Substitutions in a minibinder against LolA

The target was the bacterial outer membrane lipoprotein carrier protein LolA.

Target sequence: MRAVIFLVILIGSLWAEGEFTEKRYIYALDKTTVFKGSITITKGATIVRYTSPEKKTLIQSGKTLTVEDADTNTSQVIDLSKQIDMSLYFSFMRSIYNQDFSGLETYFEVTREGETYHLLPKSEAKRAIKKMDITMRNGEMHRMTIYFTNQDVIEIETL

Starting minibinder sequence: MKELTEKEVEKVIEVLAEGAKKDVGPSMYEVLPYPKELKDAVKKLAKKNGLNLNSPFKELFNFIKEKQKKGKSTEEIVEELLKEYE

Co-folded model of the target and the binder:
């Protein structure tokens, strides 16, 4: 199989692709750090590539998460079936780019105030998530803010 | 040289200990990018306690959980780990 044929096949399975900024308030440091990256979503996988300040690739396929660190040339594999916080993180990323909240309603009570959706965790999500807000712009999801029980805050904004 | 202060390291240990009590795992810390000074501090804590350095957040988390199973409070765990830190 030639590289050109492989590339065409890969593009044909693409569901979504985009760039984001992620502001992360780190409670332990009382410090906000900005990360930049891209996301690629296919039927079988979600790929998050952080490019700044670190190069790190997260590859989710089913219940398996592969973490690749390009700066150290290392990788690890994580079983997401036991990691509710990371499972929810990828659900958020997919919901933003797919403009599809259906996966979130299982774990959150959703209410709307103007252009903001407020999501209060229920069941297992309460362990990791304190609350979440989704801000719409022109009928599309623009910003998601996740408040974690460890008091970290992640704000993801689509580009 | 960017290093965390002793107060910042204390806070890091507190956050990890509270997460361990709630079984809110270390995966976020191992998976997502974090500032270098935070990762360095956690790696140093793991090293000073004889833990594996390939997954230092996970190793430290489990180490803290074992102390909690022995009945140690968050304050006791912070004191013990800071003692080794310098």
């Amino acid at each position: 199989m030639r590289a050109v044929i492989f590339l065409v096949i890969l593009i044909g399975s693409l569901w979504a692709e985009g760039e984001f900024t992620e502001k992360r308030y780190i409670y332990a440091l009382d410090k906000t750090t900005v990360f930049k990256g891209s996301i690629t979503i296919t039927k079988g996988a979600t790929i998050v590539r952080y490019t700044s300040p670190e190069k790190k690739t997260l590859i989710q396929s089913g219940k398996t998460l592969t973490v690749e660190d390009a700066d150290t040339n290392t990788s690890q594999v994580i079983d997401l079936s036991k990691q509710i916080d990371m499972s929810l993180y990828f659900s958020f990323m997919r919901s933003i780019y797919n403009q599809d909240f259906s996966g979130l309603e299982t774990y959150f009570e959703v209410t709307r105030e103007g252009e903001t959706y407020h999501l209060l965790p229920k069941s297992e999500a309460k362990r990791a998530i304190k609350k979440m807000d989704i801000t719409m712009r022109n009928g599309e999801m623009h910003r998601m803010t996740i408040y974690f029980t460890n008091q970290d805050v992640i704000e993801i904004e689509t580009l | 040289m960017k290093e965390l202060t002793e107060k910042e390291v204390e806070k890091v240990i507190e956050v990890l200990a509270e997460g361990a009590k709630k079984d809110v795992g270390p995966s976020m810390y191992e998976v997502l990018p974090y500032p270098k000074e935070l990762k360095d501090a956690v790696k140093k804590l793991a090293k000073k306690n004889g833990l594996n350095l390939n997954s230092p957040f996970k190793e430290l988390f489990n180490f803290i959980k074992e102390k909690q199973k022995k009945g140690k409070s968050t304050e006791e765990i912070v004191e013990e780990l800071l003692k080794e830190y310098e």

All structures and binding effects described here were inferred by computation, and none was measured.

Trial 1 made D23→Q in a binder loop, where the aspartate had a backbone hydrogen bond with target R127. Predicted binding was about the same, and the starting design remained the reference, the design on which the next substitution was made. The glutamine only grazed R127, and binder V12 lost its contact with target A28, suggesting that neither interaction contributed much.

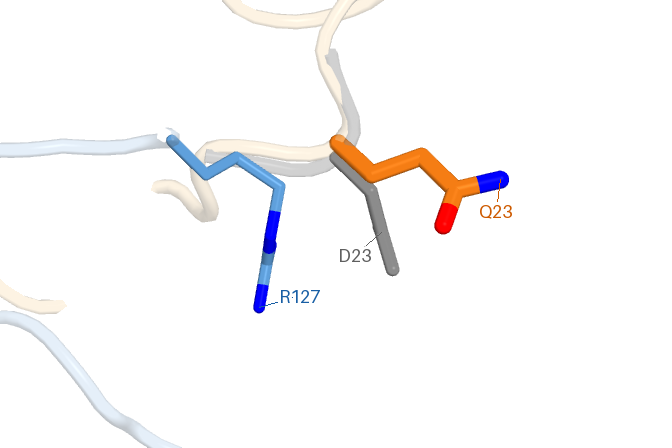
D23→Q beside target R127, with the old side chain in gray, the new one in orange and the target in blue. In every panel, a dashed line is a polar contact in that particular model; only those that persist from model to model count as bonds in the text.

Trial 2 made V31→S in the binder's second helix. The valine had a backbone hydrogen bond with target K56 and lay against target L58, L65, V67 and M86. The modelled interface improved, and this design became the reference. The serine kept only the K56 bond and the M86 contact. Elsewhere, binder L32 gained a backbone hydrogen bond with target K56 and binder V24 reached target A128, while binder Y34 and P35 lost contact with target R24 and T33, respectively. A small polar side chain may have let this stretch of backbone settle more comfortably, despite giving up hydrophobic contacts.

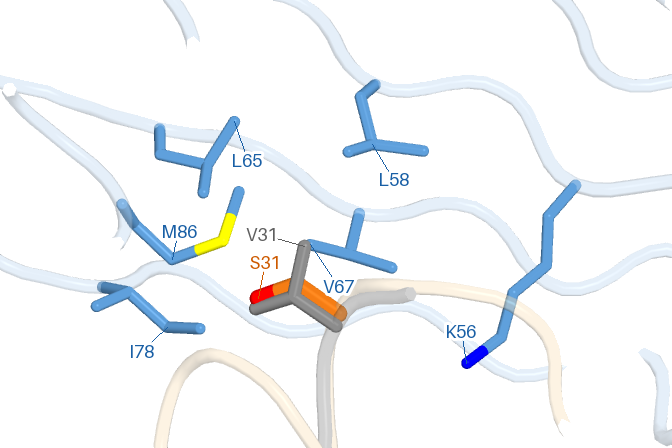
V31→S with target K56, L58, L65, V67, I78 and M86.

Trial 3 introduced K58→F in the binder's fourth helix, where the lysine had made no lasting contact with LolA. Predicted binding was stronger, and the reference now carried V31→S + K58→F. The phenylalanine rested against target I78 and Q83. Among other changes, binder S27 reached target M86 and binder M28 gained a backbone hydrogen bond with target D85. The aromatic ring probably covered nonpolar surface that a flexible, charged lysine had left unused.

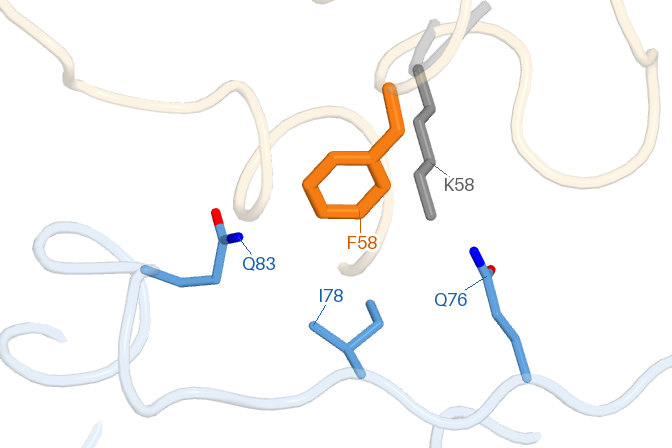
K58→F with target Q76, I78 and Q83.

In trial 4 the substitution was M28→L, in the binder's second helix. The methionine touched target D85, M86, Y89 and F148 and had a backbone hydrogen bond with D85. The design ranked level with the reference and was not carried forward. Leucine reproduced all of these interactions, so the largely hydrophobic site appeared to accept either side chain.

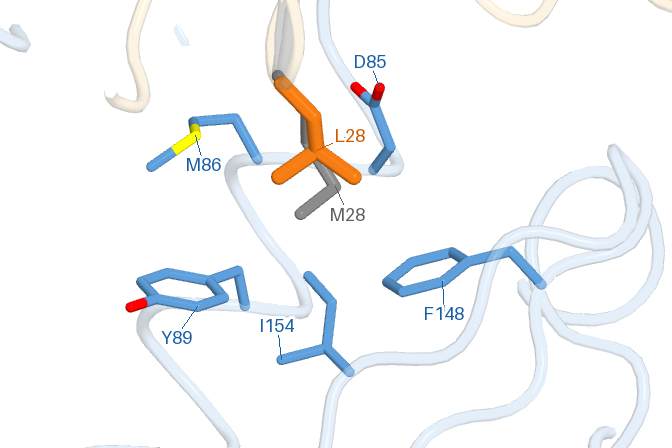
M28→L among target D85, M86, Y89, F148 and I154.

Trial 5 made Y34→V in the loop after the binder's second helix, where the tyrosine lay against target R24 and I26. The modelled interface neither improved nor deteriorated appreciably, and the reference kept tyrosine. Valine made only marginal contact with target R24, F35 and E54. Binder Y29 gained a hydrogen bond to target N150, while binder K39 came near the like charge of target K56. Either the ring contributed little or these changes offset one another.

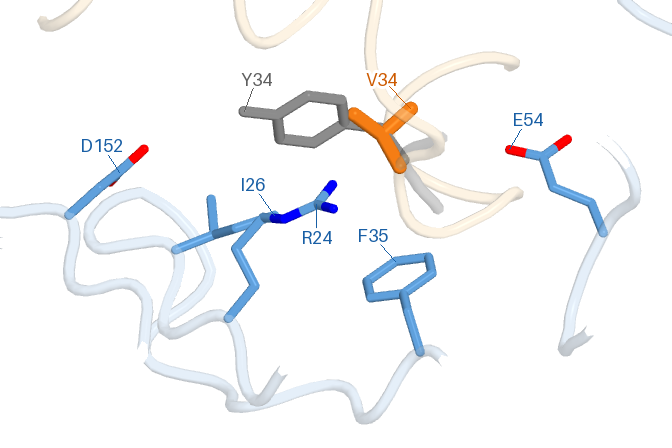
Y34→V with target R24, I26, F35, E54 and D152.

Trial 6 placed P35→T in the same binder loop, replacing a proline that touched target I26 and L29. Predicted binding was far weaker, and the substitution was dropped. Threonine only brushed target I26 and F35, and the backbone hydrogen bond between binder L32 and target K56 disappeared. The proline ring probably both supplied a nonpolar contact and held the loop in a shape that fitted LolA.

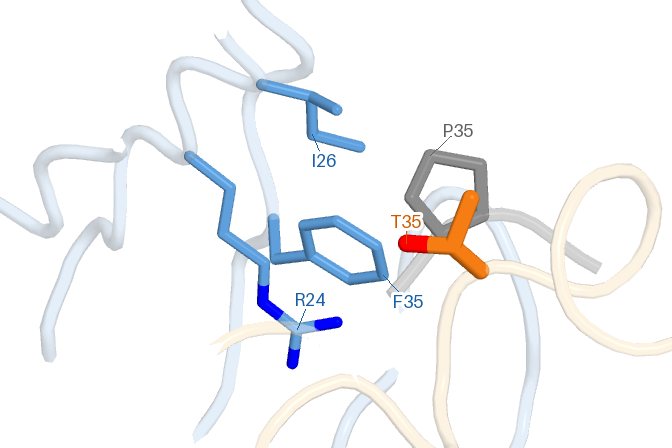
P35→T with target R24, I26 and F35, the old binder overlaid on the new pose.

Trial 7 made N54→L at a binder loop position that had only faint contact with target Q76. The ranking hardly moved, and the reference stood. Leucine engaged Q76 no more than asparagine had, so the position was probably too peripheral for a hydrophobic side chain to be buried against the target.

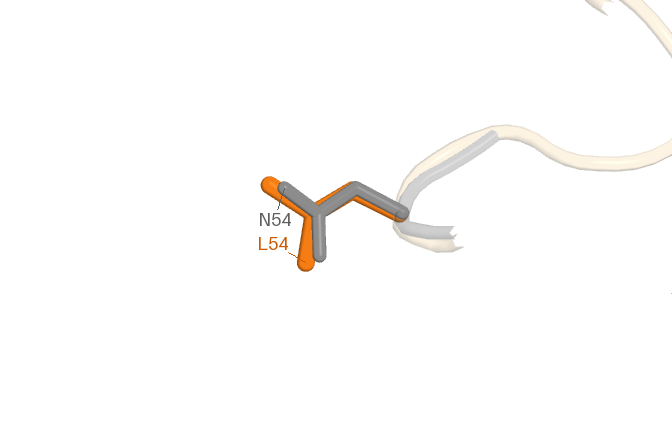
N54→L, with no target residue near enough to be drawn.

In trial 8 the substitution was P33→M. This binder loop proline had a backbone hydrogen bond with target R24 and sat against target F35, Y50, E54 and K56. The design ranked far worse and was set aside. Methionine kept the hydrogen bond and touched target R24, Y50 and L58, but the binder moved on LolA. Binder V24 lost target R127 and A128, and binder S27 lost target Q83, while binder M28 and Y29 found new partners. The long, flexible side chain apparently could not stand in for the compact ring without disturbing the wider interface.

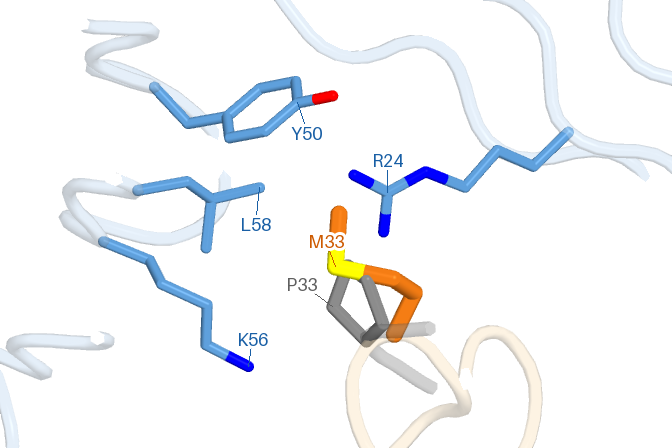
P33→M with target R24, Y50, K56 and L58, the old binder overlaid on the new pose.

Trial 9 introduced V24→P in the loop before the binder's second helix, where valine contacted target I84, R127 and A128. The modelled interface deteriorated, so valine stayed. Proline lost I84 and only skimmed R127 and A128. Gains elsewhere, including a hydrogen bond from binder K11 to target Y27, did not compensate. The likely cost was the lost packing, perhaps together with proline's constraint on the backbone.

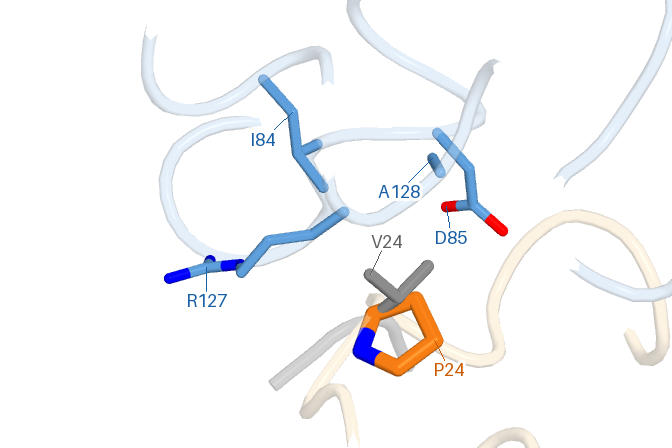
V24→P with target I84, D85, R127 and A128.

Trial 10 made P33→W, again replacing the binder proline that touched target F35, Y50, E54 and K56 and was hydrogen bonded to target R24. Predicted binding was much weaker, and the reference was unchanged. Tryptophan retained the backbone bond but lay against target R24, M86, Y89 and I154, with the binder in a shifted position. Binder Y34 gained hydrogen bonds to target N150 and D152, while the contacts with target R127, A128 and Q83 that binder V24 and S27 had lost in trial 8 were lost again. Since both larger residues displaced the binder, proline's size or rigidity probably mattered here.

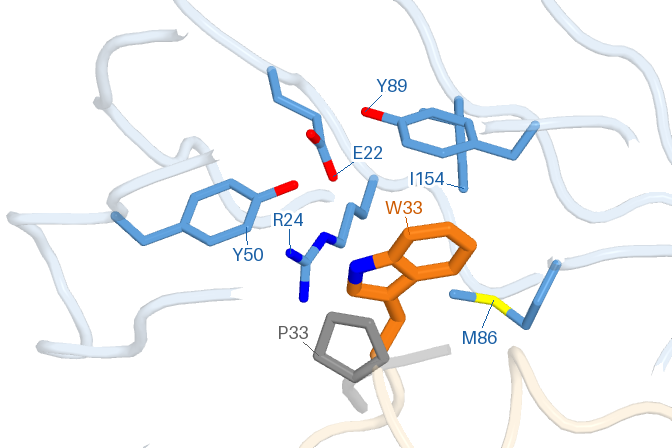
P33→W with target E22, R24, Y50, M86, Y89 and I154, the old binder overlaid on the new pose.

Trial 11 made P35→I at the binder proline that rested on target I26 and L29. This design ranked far worse than the reference and was discarded. Isoleucine touched target L29 and T33 but not I26, and binder V15 and S27 lost target Y27 and M86, respectively. Polar threonine and nonpolar isoleucine had both fared badly, which pointed to proline's ring geometry more than to hydrophobicity alone.

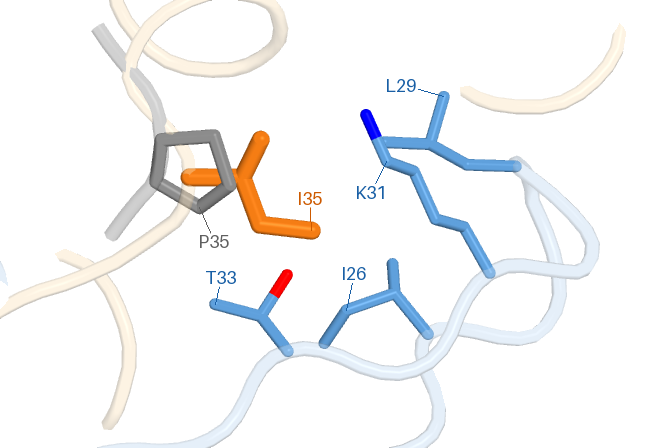
P35→I with target I26, L29, K31 and T33.

Trial 12 introduced S55→H in a binder loop, where serine formed a hydrogen bond with target Q76. Predicted binding was essentially unchanged, and serine was retained. Histidine leaned against Q76 without the hydrogen bond, suggesting that the bond was either minor or replaceable by simple contact.

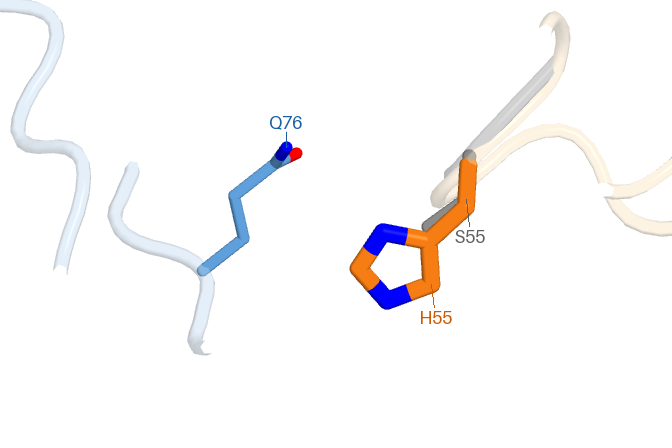
S55→H beside target Q76.

In trial 13 the substitution was S31→N. The binder's serine touched target M86 and had a backbone hydrogen bond with target K56. The two designs ranked about equally, so the reference stayed. Asparagine kept the bond and exchanged M86 for target V67 and I78. Binder L32 lost its own backbone bond with target K56 but reached target L58. A second polar residue was thus tolerated, and the L32 bond alone seemed unlikely to explain the gain in trial 2.

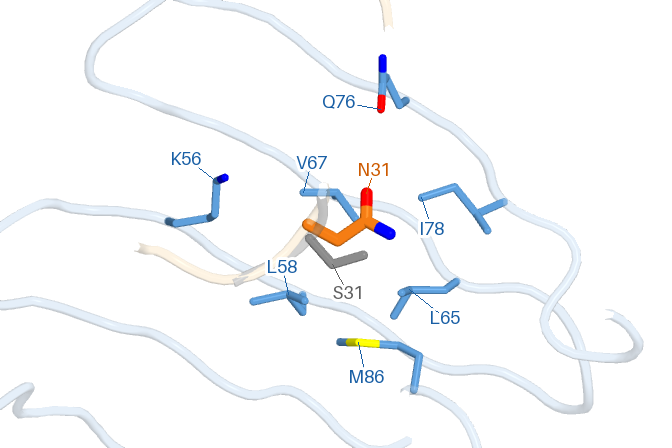
S31→N with target K56, L58, L65, V67, Q76, I78 and M86.

Trial 14 made P26→A just before the binder's second helix, where proline had only slight contact with target D85. The modelled interface held steady, and the substitution was not kept. Alanine's contact with D85 was just as slight, and a backbone hydrogen bond with that target residue passed from binder M28 to binder G25. Unlike binder P33 and P35, this proline appeared dispensable.

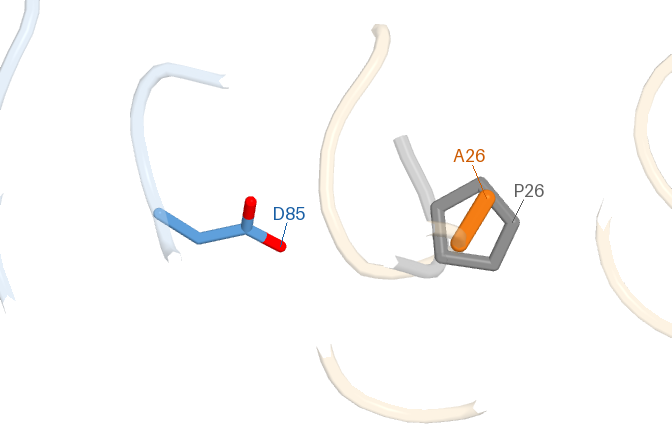
P26→A beside target D85.

Trial 15 made S31→I, replacing the binder serine that contacted target M86 and had a backbone hydrogen bond with target K56. Predicted binding was weaker, and serine stayed. Isoleucine kept both interactions and added target L58, L65, V67 and I78, but binder S27 lost target M86, binder F58 lost target I78, and binder L32 lost its bond with target K56. Valine and isoleucine both ranked worse than serine despite touching more of LolA, so branched hydrophobic side chains here may have kept neighbouring residues from seating well.

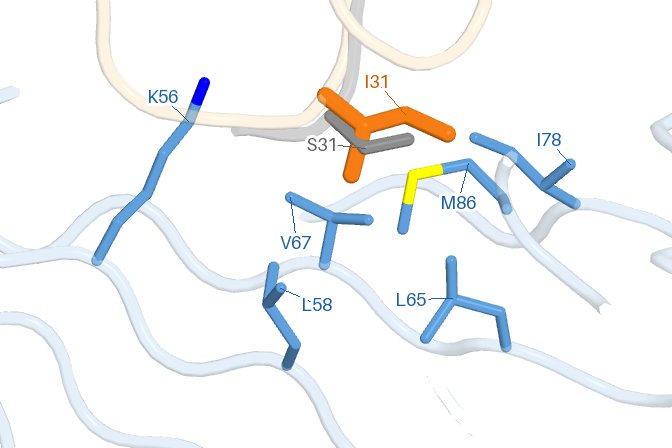
S31→I with target K56, L58, L65, V67, I78 and M86.

Trial 16 introduced S55→D at the binder serine that was hydrogen bonded to target Q76. There was no clear change in rank, and the reference was kept. Aspartate scarcely reached Q76. Together with the histidine result, this suggested that the hydrogen bond added little.

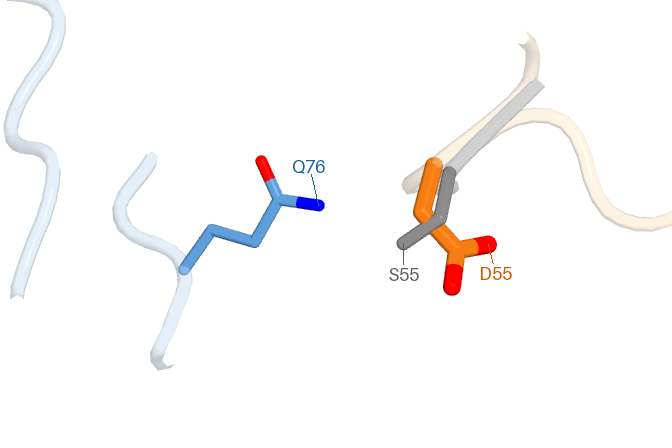
S55→D beside target Q76.

The best design overall carried V31→S + K58→F. It ranked far better than the starting design, and its interface was predicted with confidence.

Final minibinder sequence: MKELTEKEVEKVIEVLAEGAKKDVGPSMYESLPYPKELKDAVKKLAKKNGLNLNSPFFELFNFIKEKQKKGKSTEEIVEELLKEYE

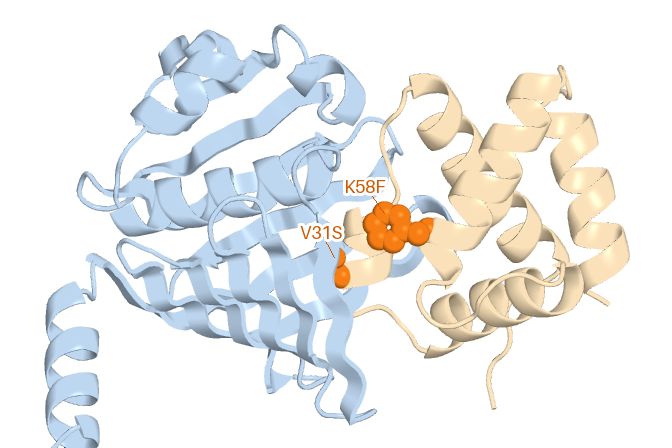
The whole final complex, with LolA in pale blue, the binder in pale orange and the side chains from V31→S + K58→F as orange spheres.

The predictions favored an interface centred on the binder's second helix and the loop after it. They most clearly favored proline at binder position 33, against target F35, Y50, E54 and K56, and at position 35, against target I26 and L29. Backbone hydrogen bonds tied this stretch to target R24 and K56, and binder L32, which was never varied, lay against target R24, Y50, M86 and Y89. Binder position 31 did best with a small polar residue, serine or asparagine, while position 28 took methionine or leucine against target M86, Y89 and F148. Outside this core, the predictions favored valine at binder position 24, against target I84, R127 and A128, and phenylalanine at binder position 58, against target I78 and Q83. Binder positions 23, 26, 34, 54 and 55 were indifferent to the substitutions tried. The changes to avoid in the binder, by these predictions, were replacing P33 or P35, placing proline at position 24, and filling position 31 with a branched hydrophobic side chain.